Biochemist: What surface does this nanobody cover on its target, a bacterial SCP2 domain-containing protein?

Target: MASITHDLIEIAYKRFVEELPALEKLRLVARLELRGRGDVQVFRVSAPGPEISKGEPEDSRIEISVPRADFNDLADADLEHWHAAFEHGVVRVGGDPGVIRLLGGVIAKHEARTKLKKGR

Starting binder: EVQLVESGGGLVQTGDSLRLSCAASGSISSMVFMAWFRQAPGKQRELVARVFRGGTIDYADFAKVRFTISRDTAKQTVYLQMSSLRPEDTAVYYCAVYMNDRYYWGQGTQVTVSS

A model of the two together, with the target as the first chain:
């Protein structure tokens, strides 16, 4: 039985890939940490797919940490909401500095294109 | 406190259409999704369709073609449009909201599809 959290991770992944198709080309493995009330859930999420499993990954190159309540709010949100949550410190990203910079570049290019379409 | 009220059920004939409504009272600002479930006599309650906060929709396989879930966010209301109804669709249909790590359920509305 797939958990609701598993379903939300799948939705978030699909929304990211829909807006940023280049992410599947990176073939990244992420450690997703969801911080709850007195517990922490950790998932391995890999592109393409996604492939999702519970537990500590040994092969992740990027780490994403989010309070569970905020993740629930963000999972079906657009990239703008995720970026704002990152800027406000709600979503924390760590891992390989090169991978983090690459992701930042991909997101920045996407936001620039989106603003041009809306700002006309 | 959240309360859910379903309406729109009834007795219809095979091939008919029917639209179910469910209105939530109280705050659902923390909701993850609103959903329709159904339970036929002697069977387990099963998901029909759900709509997530951001608008993503997920259907059970049996519902993908014949049923459409939609919502009115301002009214905190979710709908289920059922088309080409079959006797196998006979069940009590329940509205649900998932939030605060739990389900909140409506009373259910009976849908009966005669041959």
């Amino acid at each position: 039985m797939a958990s609701i959290t598993h379903d939300l991770i799948e939705i978030a992944y699909k929304r990211f890939v829909e807006e940023l198709p280049a992410l599947e080309k990176l073939r990244l493995v992420a450690r997703l940490e969801l911080r709850g009330r007195g517990d922490v859930q950790v998932f391995r999420v890999s592109a393409p797919g996604p492939e999702i499993s519970k537990g500590e990954p040994e092969d992740s190159r990027i780490e994403i940490s989010v309070p569970r309540a905020d993740f629930n709010d963000l999972a079906d949100a657009d990239l703008e909401h995720w970026h704002a949550a990152f800027e406000h410190g709600v979503v924390r990203v760590g891992g390989d500095p090169g991978v983090i910079r690459l992701l930042g570049g991909v997101i920045a290019k996407h936001e620039a294109r989106t603003k041009l379409k809306k700002g006309r | 406190e959240v309360q859910l009220v379903e309406s729109g059920g009834g007795l219809v004939q095979t091939g008919d259409s029917l639209r179910l409504s469910c209105a939530a009272s109280g705050s659902i600002s923390s909701m993850v999704f609103m959903a329709w479930f159904r339970q036929a006599p002697g069977k387990q309650r099963e998901l029909v369709a759900r709509v997530f906060r951001g608008g993503t929709i997920d259907y059970a396989d049996f519902a993908k073609v014949r049923f459409t879930i939609s919502r009115d966010t301002a009214k905190q209301t979710v709908y289920l449009q059922m088309s080409s109804l079959r006797p196998e669709d006979t069940a009590v249909y329940y509205c649900a909201v998932y939030m605060n790590d739990r389900y909140y359920w409506g009373q259910g509305t009976q849908v009966t599809v005669s041959s």

Structural biologist: A mostly helical patch, with hydrophobic I4, L8 and I11 alongside charged D7, R15 and D73, and D76 in a loop. All structures and binding outcomes here are computed, not measured. Numbering runs sequentially along each chain, without an antibody scheme. Every swap is made in the parent, the best binder so far.

Biochemist: Would you keep or drop a variant with V to M at position 32?

Structural biologist: Drop it; predicted binding suffers badly. This CDR1 valine sits against the target's L8 and N72, and with methionine no reliable pose emerges. The spot may be too tight for a longer side chain.

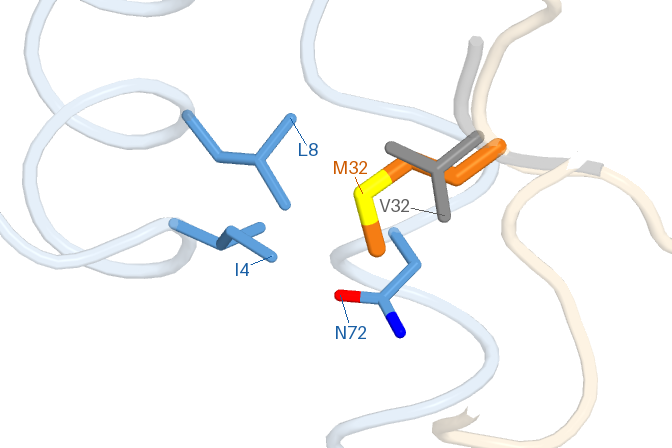
V to M at position 32 near target I4, L8 and N72, with the old side chain gray, the new one orange and target residues blue. Throughout, dashed lines are the polar contacts of just the one model drawn; the text follows the consensus of the predictions, so the two can differ.

Biochemist: Does R to S at position 50 weaken the interaction?

Structural biologist: Yes, sharply, in the prediction. The binder's R50, in CDR2, forms a salt bridge with target D7. Serine is short and uncharged, and losing that pairing may be why the complex can't be modelled with confidence.

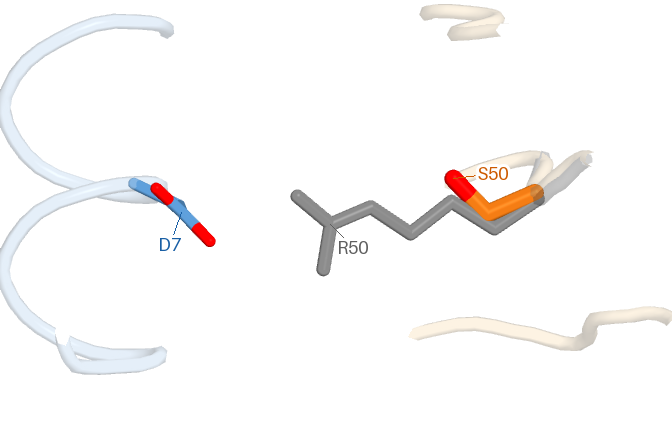
R to S at position 50, overlaid on the parent's pose, beside target D7.

Biochemist: Would G to M at position 54 compromise the binder's hold?

Structural biologist: Yes, the modelled hold loosens. This CDR2 glycine makes backbone hydrogen bonds to target R15 and D76. Methionine keeps the D76 bond and leans against D76 and A77, but R15 loses its bonds to both this position and the binder's T56. The added packing apparently doesn't cover the cost.

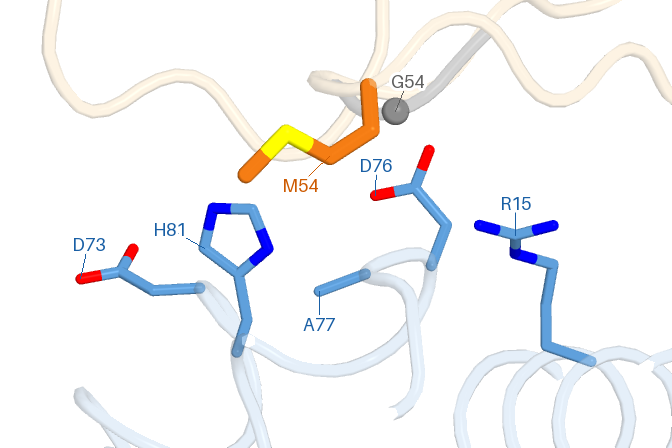
G to M at position 54, with target R15, D73, D76, A77 and H81.

Biochemist: How does G to Y at position 54 stack up against the parent?

Structural biologist: Ahead of it on predicted binding, so this becomes the parent. Tyrosine gives up the same R15 bonds and also rests on target D76 and A77, but it reaches H81 as well. A broad, rigid ring meeting that histidine plausibly makes the trade worthwhile.

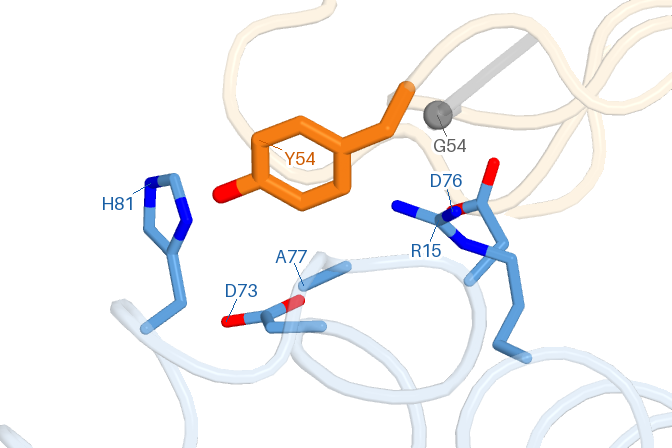
G to Y at position 54, with target R15, D73, D76, A77 and H81.

Biochemist: Is the binder weaker with S to R at position 30, V to Y at 32, R to Y at 53 and Y to R at 54?

Structural biologist: Yes, predicted to be far weaker, with no dependable pose. The binder's S30 only grazes target D73, but R53 forms a salt bridge with it, which tyrosine cannot. The variant also removes the ring at 54 and puts bulk where V32 meets target L8. Any of these could be responsible.

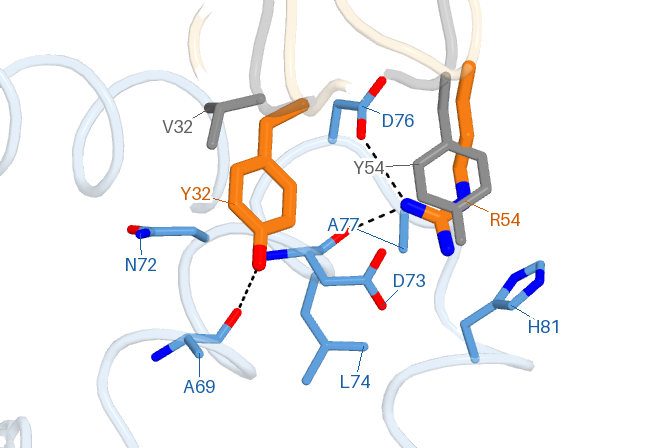
Y to R at position 54 and V to Y at 32, with target residues including N72, D73, D76 and H81.

Biochemist: Would Y to W at position 54, D to G at 101 and Y to L at 103 help or hurt?

Structural biologist: Hurt, and greatly, by the prediction. In the parent's CDR3, D101 pairs with target R68 and Y103 lies on target I4. Glycine drops the charge, leucine drops the ring, and tryptophan may be oversized at 54. The pose is too uncertain to separate these effects.

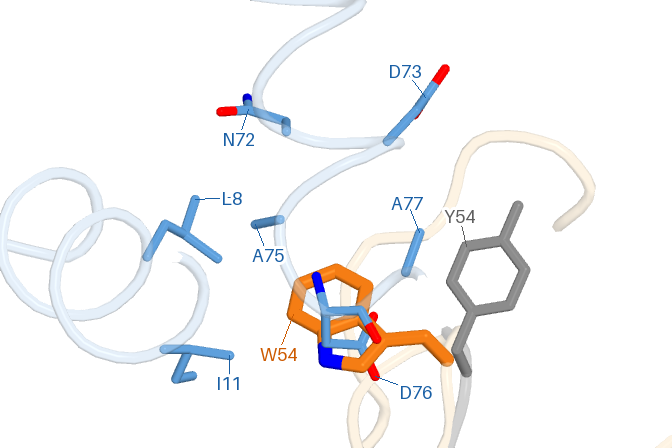
Y to W at position 54, overlaid on the parent's pose, with target residues including D73, D76 and A77.

Biochemist: Keep or drop F to L at position 33, Y to F at 54, T to S at 56 and D to L at 101?

Structural biologist: Drop it; computed binding suffers. The binder's F54 keeps the tyrosine's contacts, and S56 still bonds to target D76 while touching I11. But L33 hardly reaches target I4, which phenylalanine covered, and L101 rests on target R68 without a salt bridge. The binder's V32 also leaves target L8. Those losses are the likelier causes.

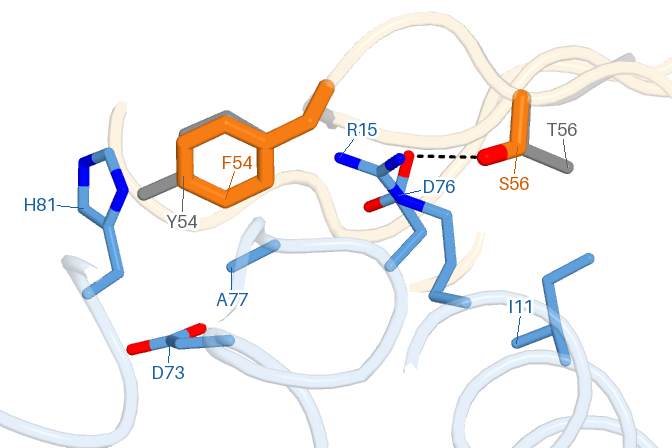
Y to F at position 54 and T to S at 56, with target I11, R15, D73, D76, A77 and H81.

Biochemist: Does the interaction weaken with R to K at position 53, D to E at 101 and Y to F at 103?

Structural biologist: No, it is predicted to tighten, and this is the new parent. Lysine preserves the salt bridge to target D73, and phenylalanine stays on target I4. Glutamate, a carbon longer than aspartate, now lies against target R68 as well as pairing with its charge. That could explain the gain, though no swap is isolated.

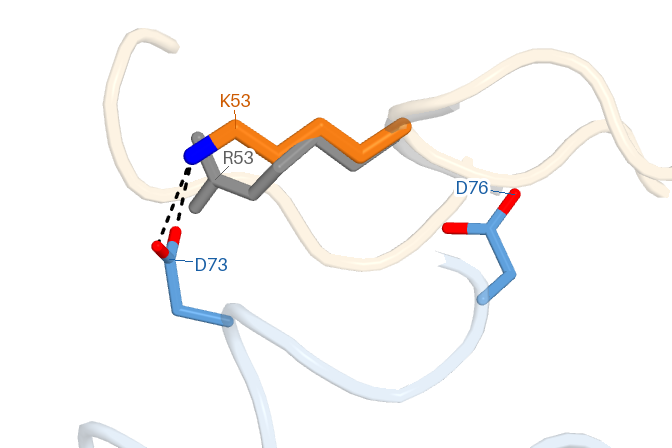
R to K at position 53, with target D73 and D76.

Biochemist: Would M to F at position 31, M to A at 34, Y to F at 54 and T to S at 56 compromise the hold?

Structural biologist: Unlikely; the modelled hold tightens, and all four carry forward into the parent. The contacts don't say why: binder positions 31 and 34 have no steady target contact before or after, while F54 and S56 keep their predecessors' partners. Those two swaps also appeared in the weaker variant with L33 and L101, which adds to the suspicion on the leucines, although the parent differed.

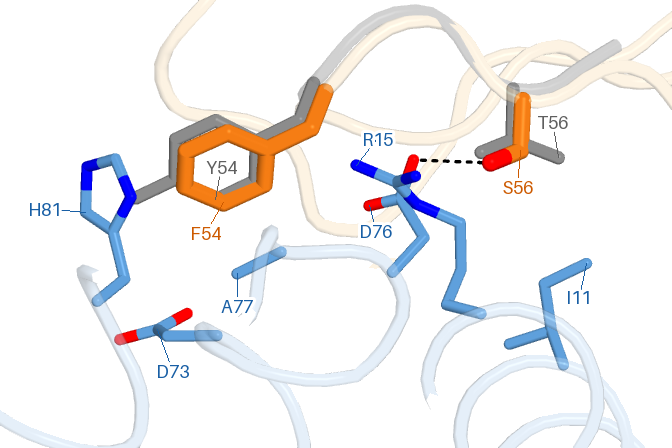
Y to F at position 54 and T to S at 56, beside target I11, R15, D73, D76, A77 and H81.

Biochemist: How does V to M at position 32, with F to L at 54 and Y to E at 98, compare with the parent?

Structural biologist: Far behind in predicted binding, and without a convincing pose. Methionine at 32 was already damaging alone. In addition, leucine replaces the ring that reaches target H81, and glutamate puts a charge where CDR3's Y98 meets the hydrophobic I4 of the target.

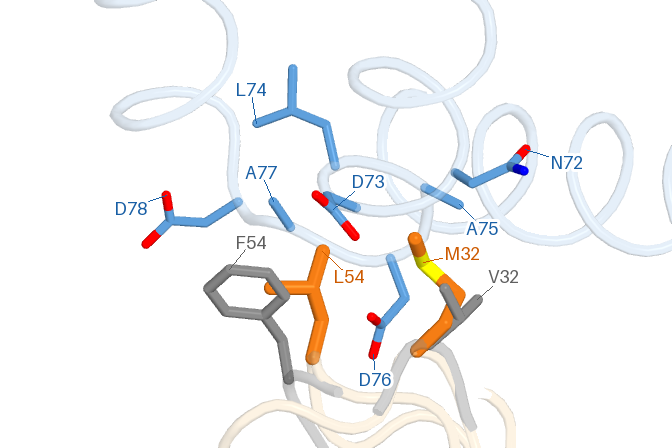
F to L at position 54 and V to M at 32, overlaid on the parent's pose, with target residues including N72, D76 and A77.

Biochemist: Does S to P at position 56 make a weaker binder?

Structural biologist: Yes, a much weaker one, as modelled. Proline still touches target I11 and D76, but it has neither a hydroxyl nor a backbone NH, so serine's hydrogen bonds to D76 vanish. The binder's neighbouring G55 loses its backbone bond to D76 too. That aspartate seems to need hydrogen bond donors, and packing is no substitute.

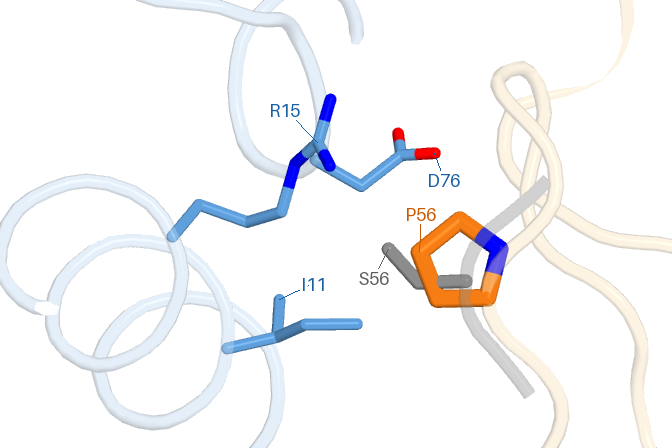
S to P at position 56, with target I11, R15 and D76.

Biochemist: Would R to S at position 50, G to T at 55, S to Y at 56 and E to Q at 101 help or hurt?

Structural biologist: Hurt severely, the prediction says, leaving no trustworthy pose. Serine at 50 was costly by itself, and glutamine removes the charge facing target R68. The larger residues at 55 and 56 may also crowd the stretch that bonds to target D76.

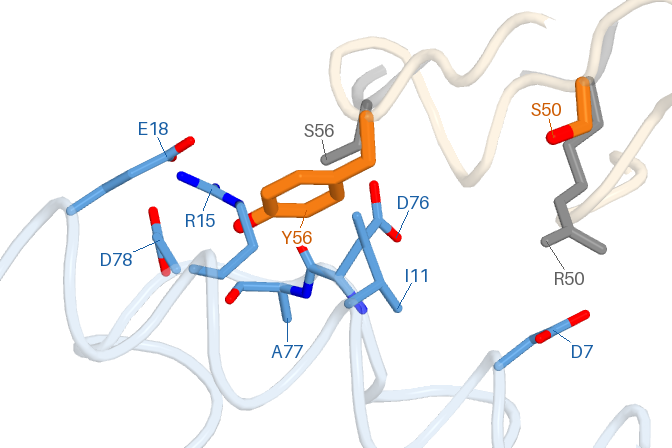
S to Y at position 56 and R to S at 50, overlaid on the parent's pose, with target residues including D7, I11 and D76.

Biochemist: Would you keep or drop F to G at position 54?

Structural biologist: Drop it; predicted binding falls steeply. Glycine regains the backbone bond to target R15 but gives up the ring's packing on D76, A77 and H81. The binder's S56 also stops packing against target I11 and D76. This single swap suggests that the ring both adds contact and steadies the loop.

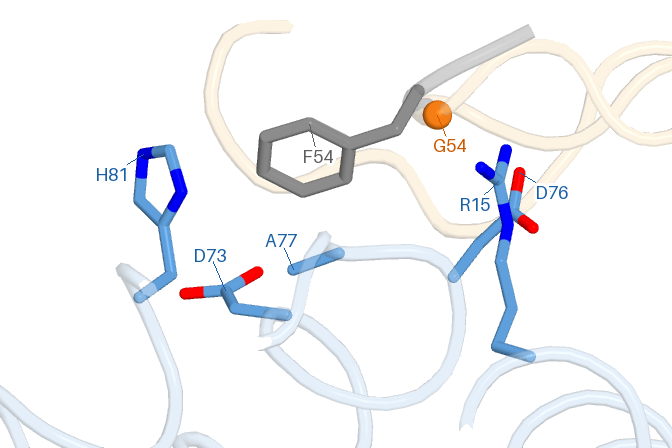
F to G at position 54, with target R15, D73, D76, A77 and H81.

Biochemist: Does S to T at position 56, with M to I at 99, E to D at 101 and F to Y at 103, weaken the interaction?

Structural biologist: Yes, the computed interaction weakens. Threonine keeps the bonds to target D76 but loses I11. Aspartate keeps the salt bridge to target R68 and adds a hydrogen bond to N72, yet no longer packs against R68. The binder's Y103 still meets target I4, and position 99 has no steady contact either way. Lost packing may be the cause, but I can't single out a swap.

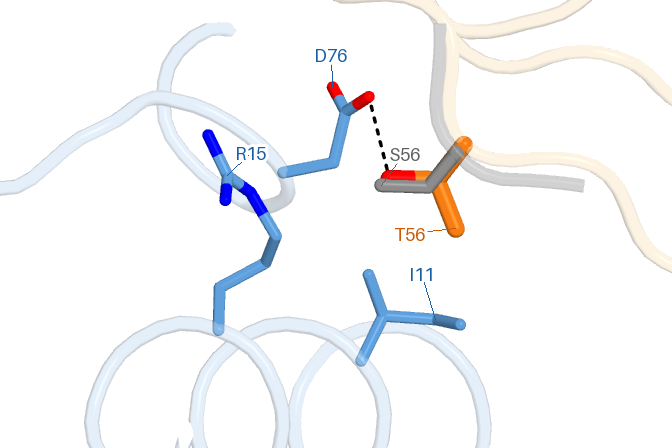
S to T at position 56, with target I11, R15 and D76.

Biochemist: Would V to S at position 32, K to E at 53 and S to A at 56 compromise the hold?

Structural biologist: Yes, the expected loss is large, and the pose becomes uncertain. Glutamate would face target D73 with a like charge where lysine made a salt bridge. Serine offers target L8 less hydrophobic surface than valine, and alanine lacks the hydroxyl that bonds to target D76. Each could contribute.

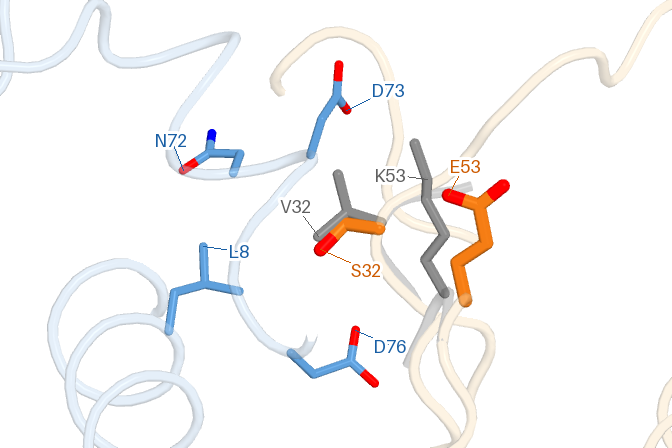
V to S at position 32 and K to E at 53, overlaid on the parent's pose, with target L8, N72, D73 and D76.

Biochemist: How does F to Y at position 52, with K to Y at 53 and S to Y at 56, stack up?

Structural biologist: Far behind the parent in the prediction, with no well-defined pose. The binder's F52 nestles against target L8, I11 and D76, where an added hydroxyl may not fit. Tyrosine at 53 forfeits the salt bridge to target D73, and at 56 it may crowd D76.

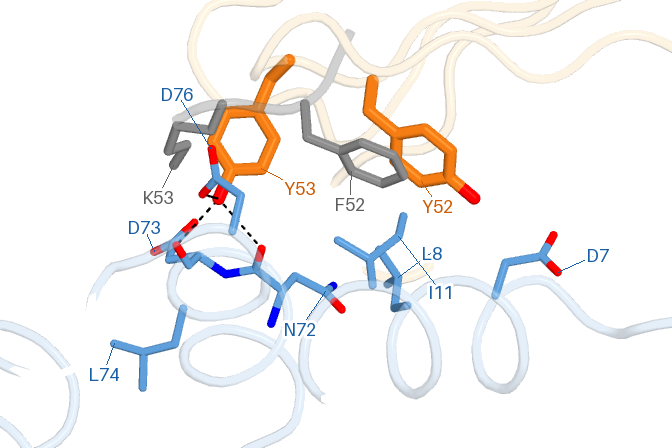
K to Y at position 53 and F to Y at 52, with target residues including L8, I11, D73 and D76.

Biochemist: Is the binder weaker with R to M at position 50, S to N at 56, Y to M at 98 and E to W at 101?

Structural biologist: Yes, predicted to be much weaker, and it can't be placed reliably. The charges that pair with target D7 and R68 both go, as do a ring on target I4 and the serine beside target D76. The lost salt bridges are plausible culprits, though nothing isolates them here.

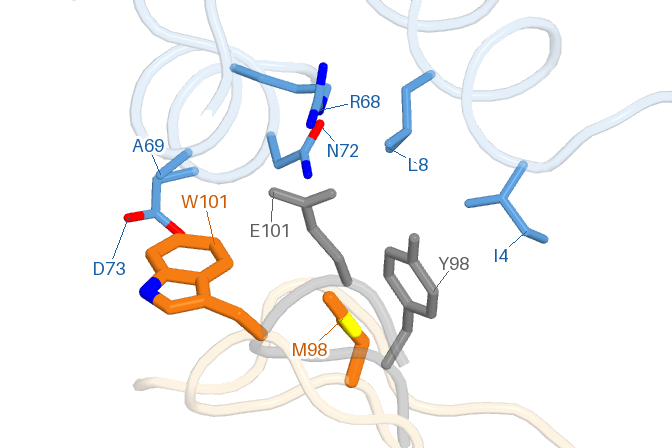
E to W at position 101 and Y to M at 98, overlaid on the parent's pose, with target residues including I4, R68 and N72.

Biochemist: Which design comes out best overall?

Structural biologist: The current parent, carrying F31, A34, K53, F54, S56, E101 and F103. Its predicted binding is far better than the starting binder's, and its interface is modelled with confidence.

Final binder: EVQLVESGGGLVQTGDSLRLSCAASGSISSFVFAAWFRQAPGKQRELVARVFKFGSIDYADFAKVRFTISRDTAKQTVYLQMSSLRPEDTAVYYCAVYMNERFYWGQGTQVTVSS

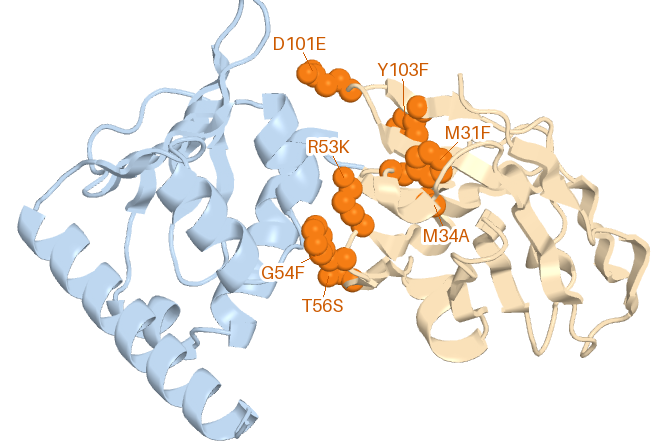
The whole final complex, with the target pale blue, the binder pale orange and side chains that differ from the start as orange spheres.

Biochemist: So what does this target want from a binder?

Structural biologist: The predictions favor a CDR2 that wraps around target D76: phenylalanine or tyrosine at 54 reaching A77 and H81, glycine at 55, and a small hydroxyl side chain at 56, with backbone donors available. They favor complementary charges too: arginine at 50 for target D7, lysine or arginine at 53 for D73, and an acid at 101 for R68. On the hydrophobic side, the best design has compact V32 on target L8, F52 on L8 and I11, and rings at 33, 98 and 103 around I4.

The clearest things to avoid, each predicted to be harmful alone, are methionine at 32, serine at 50, glycine or methionine at 54, and proline at 56. Bulk at 56 and lost or reversed charges at 53 and 101 also look unfavorable, but that evidence comes only from combined swaps.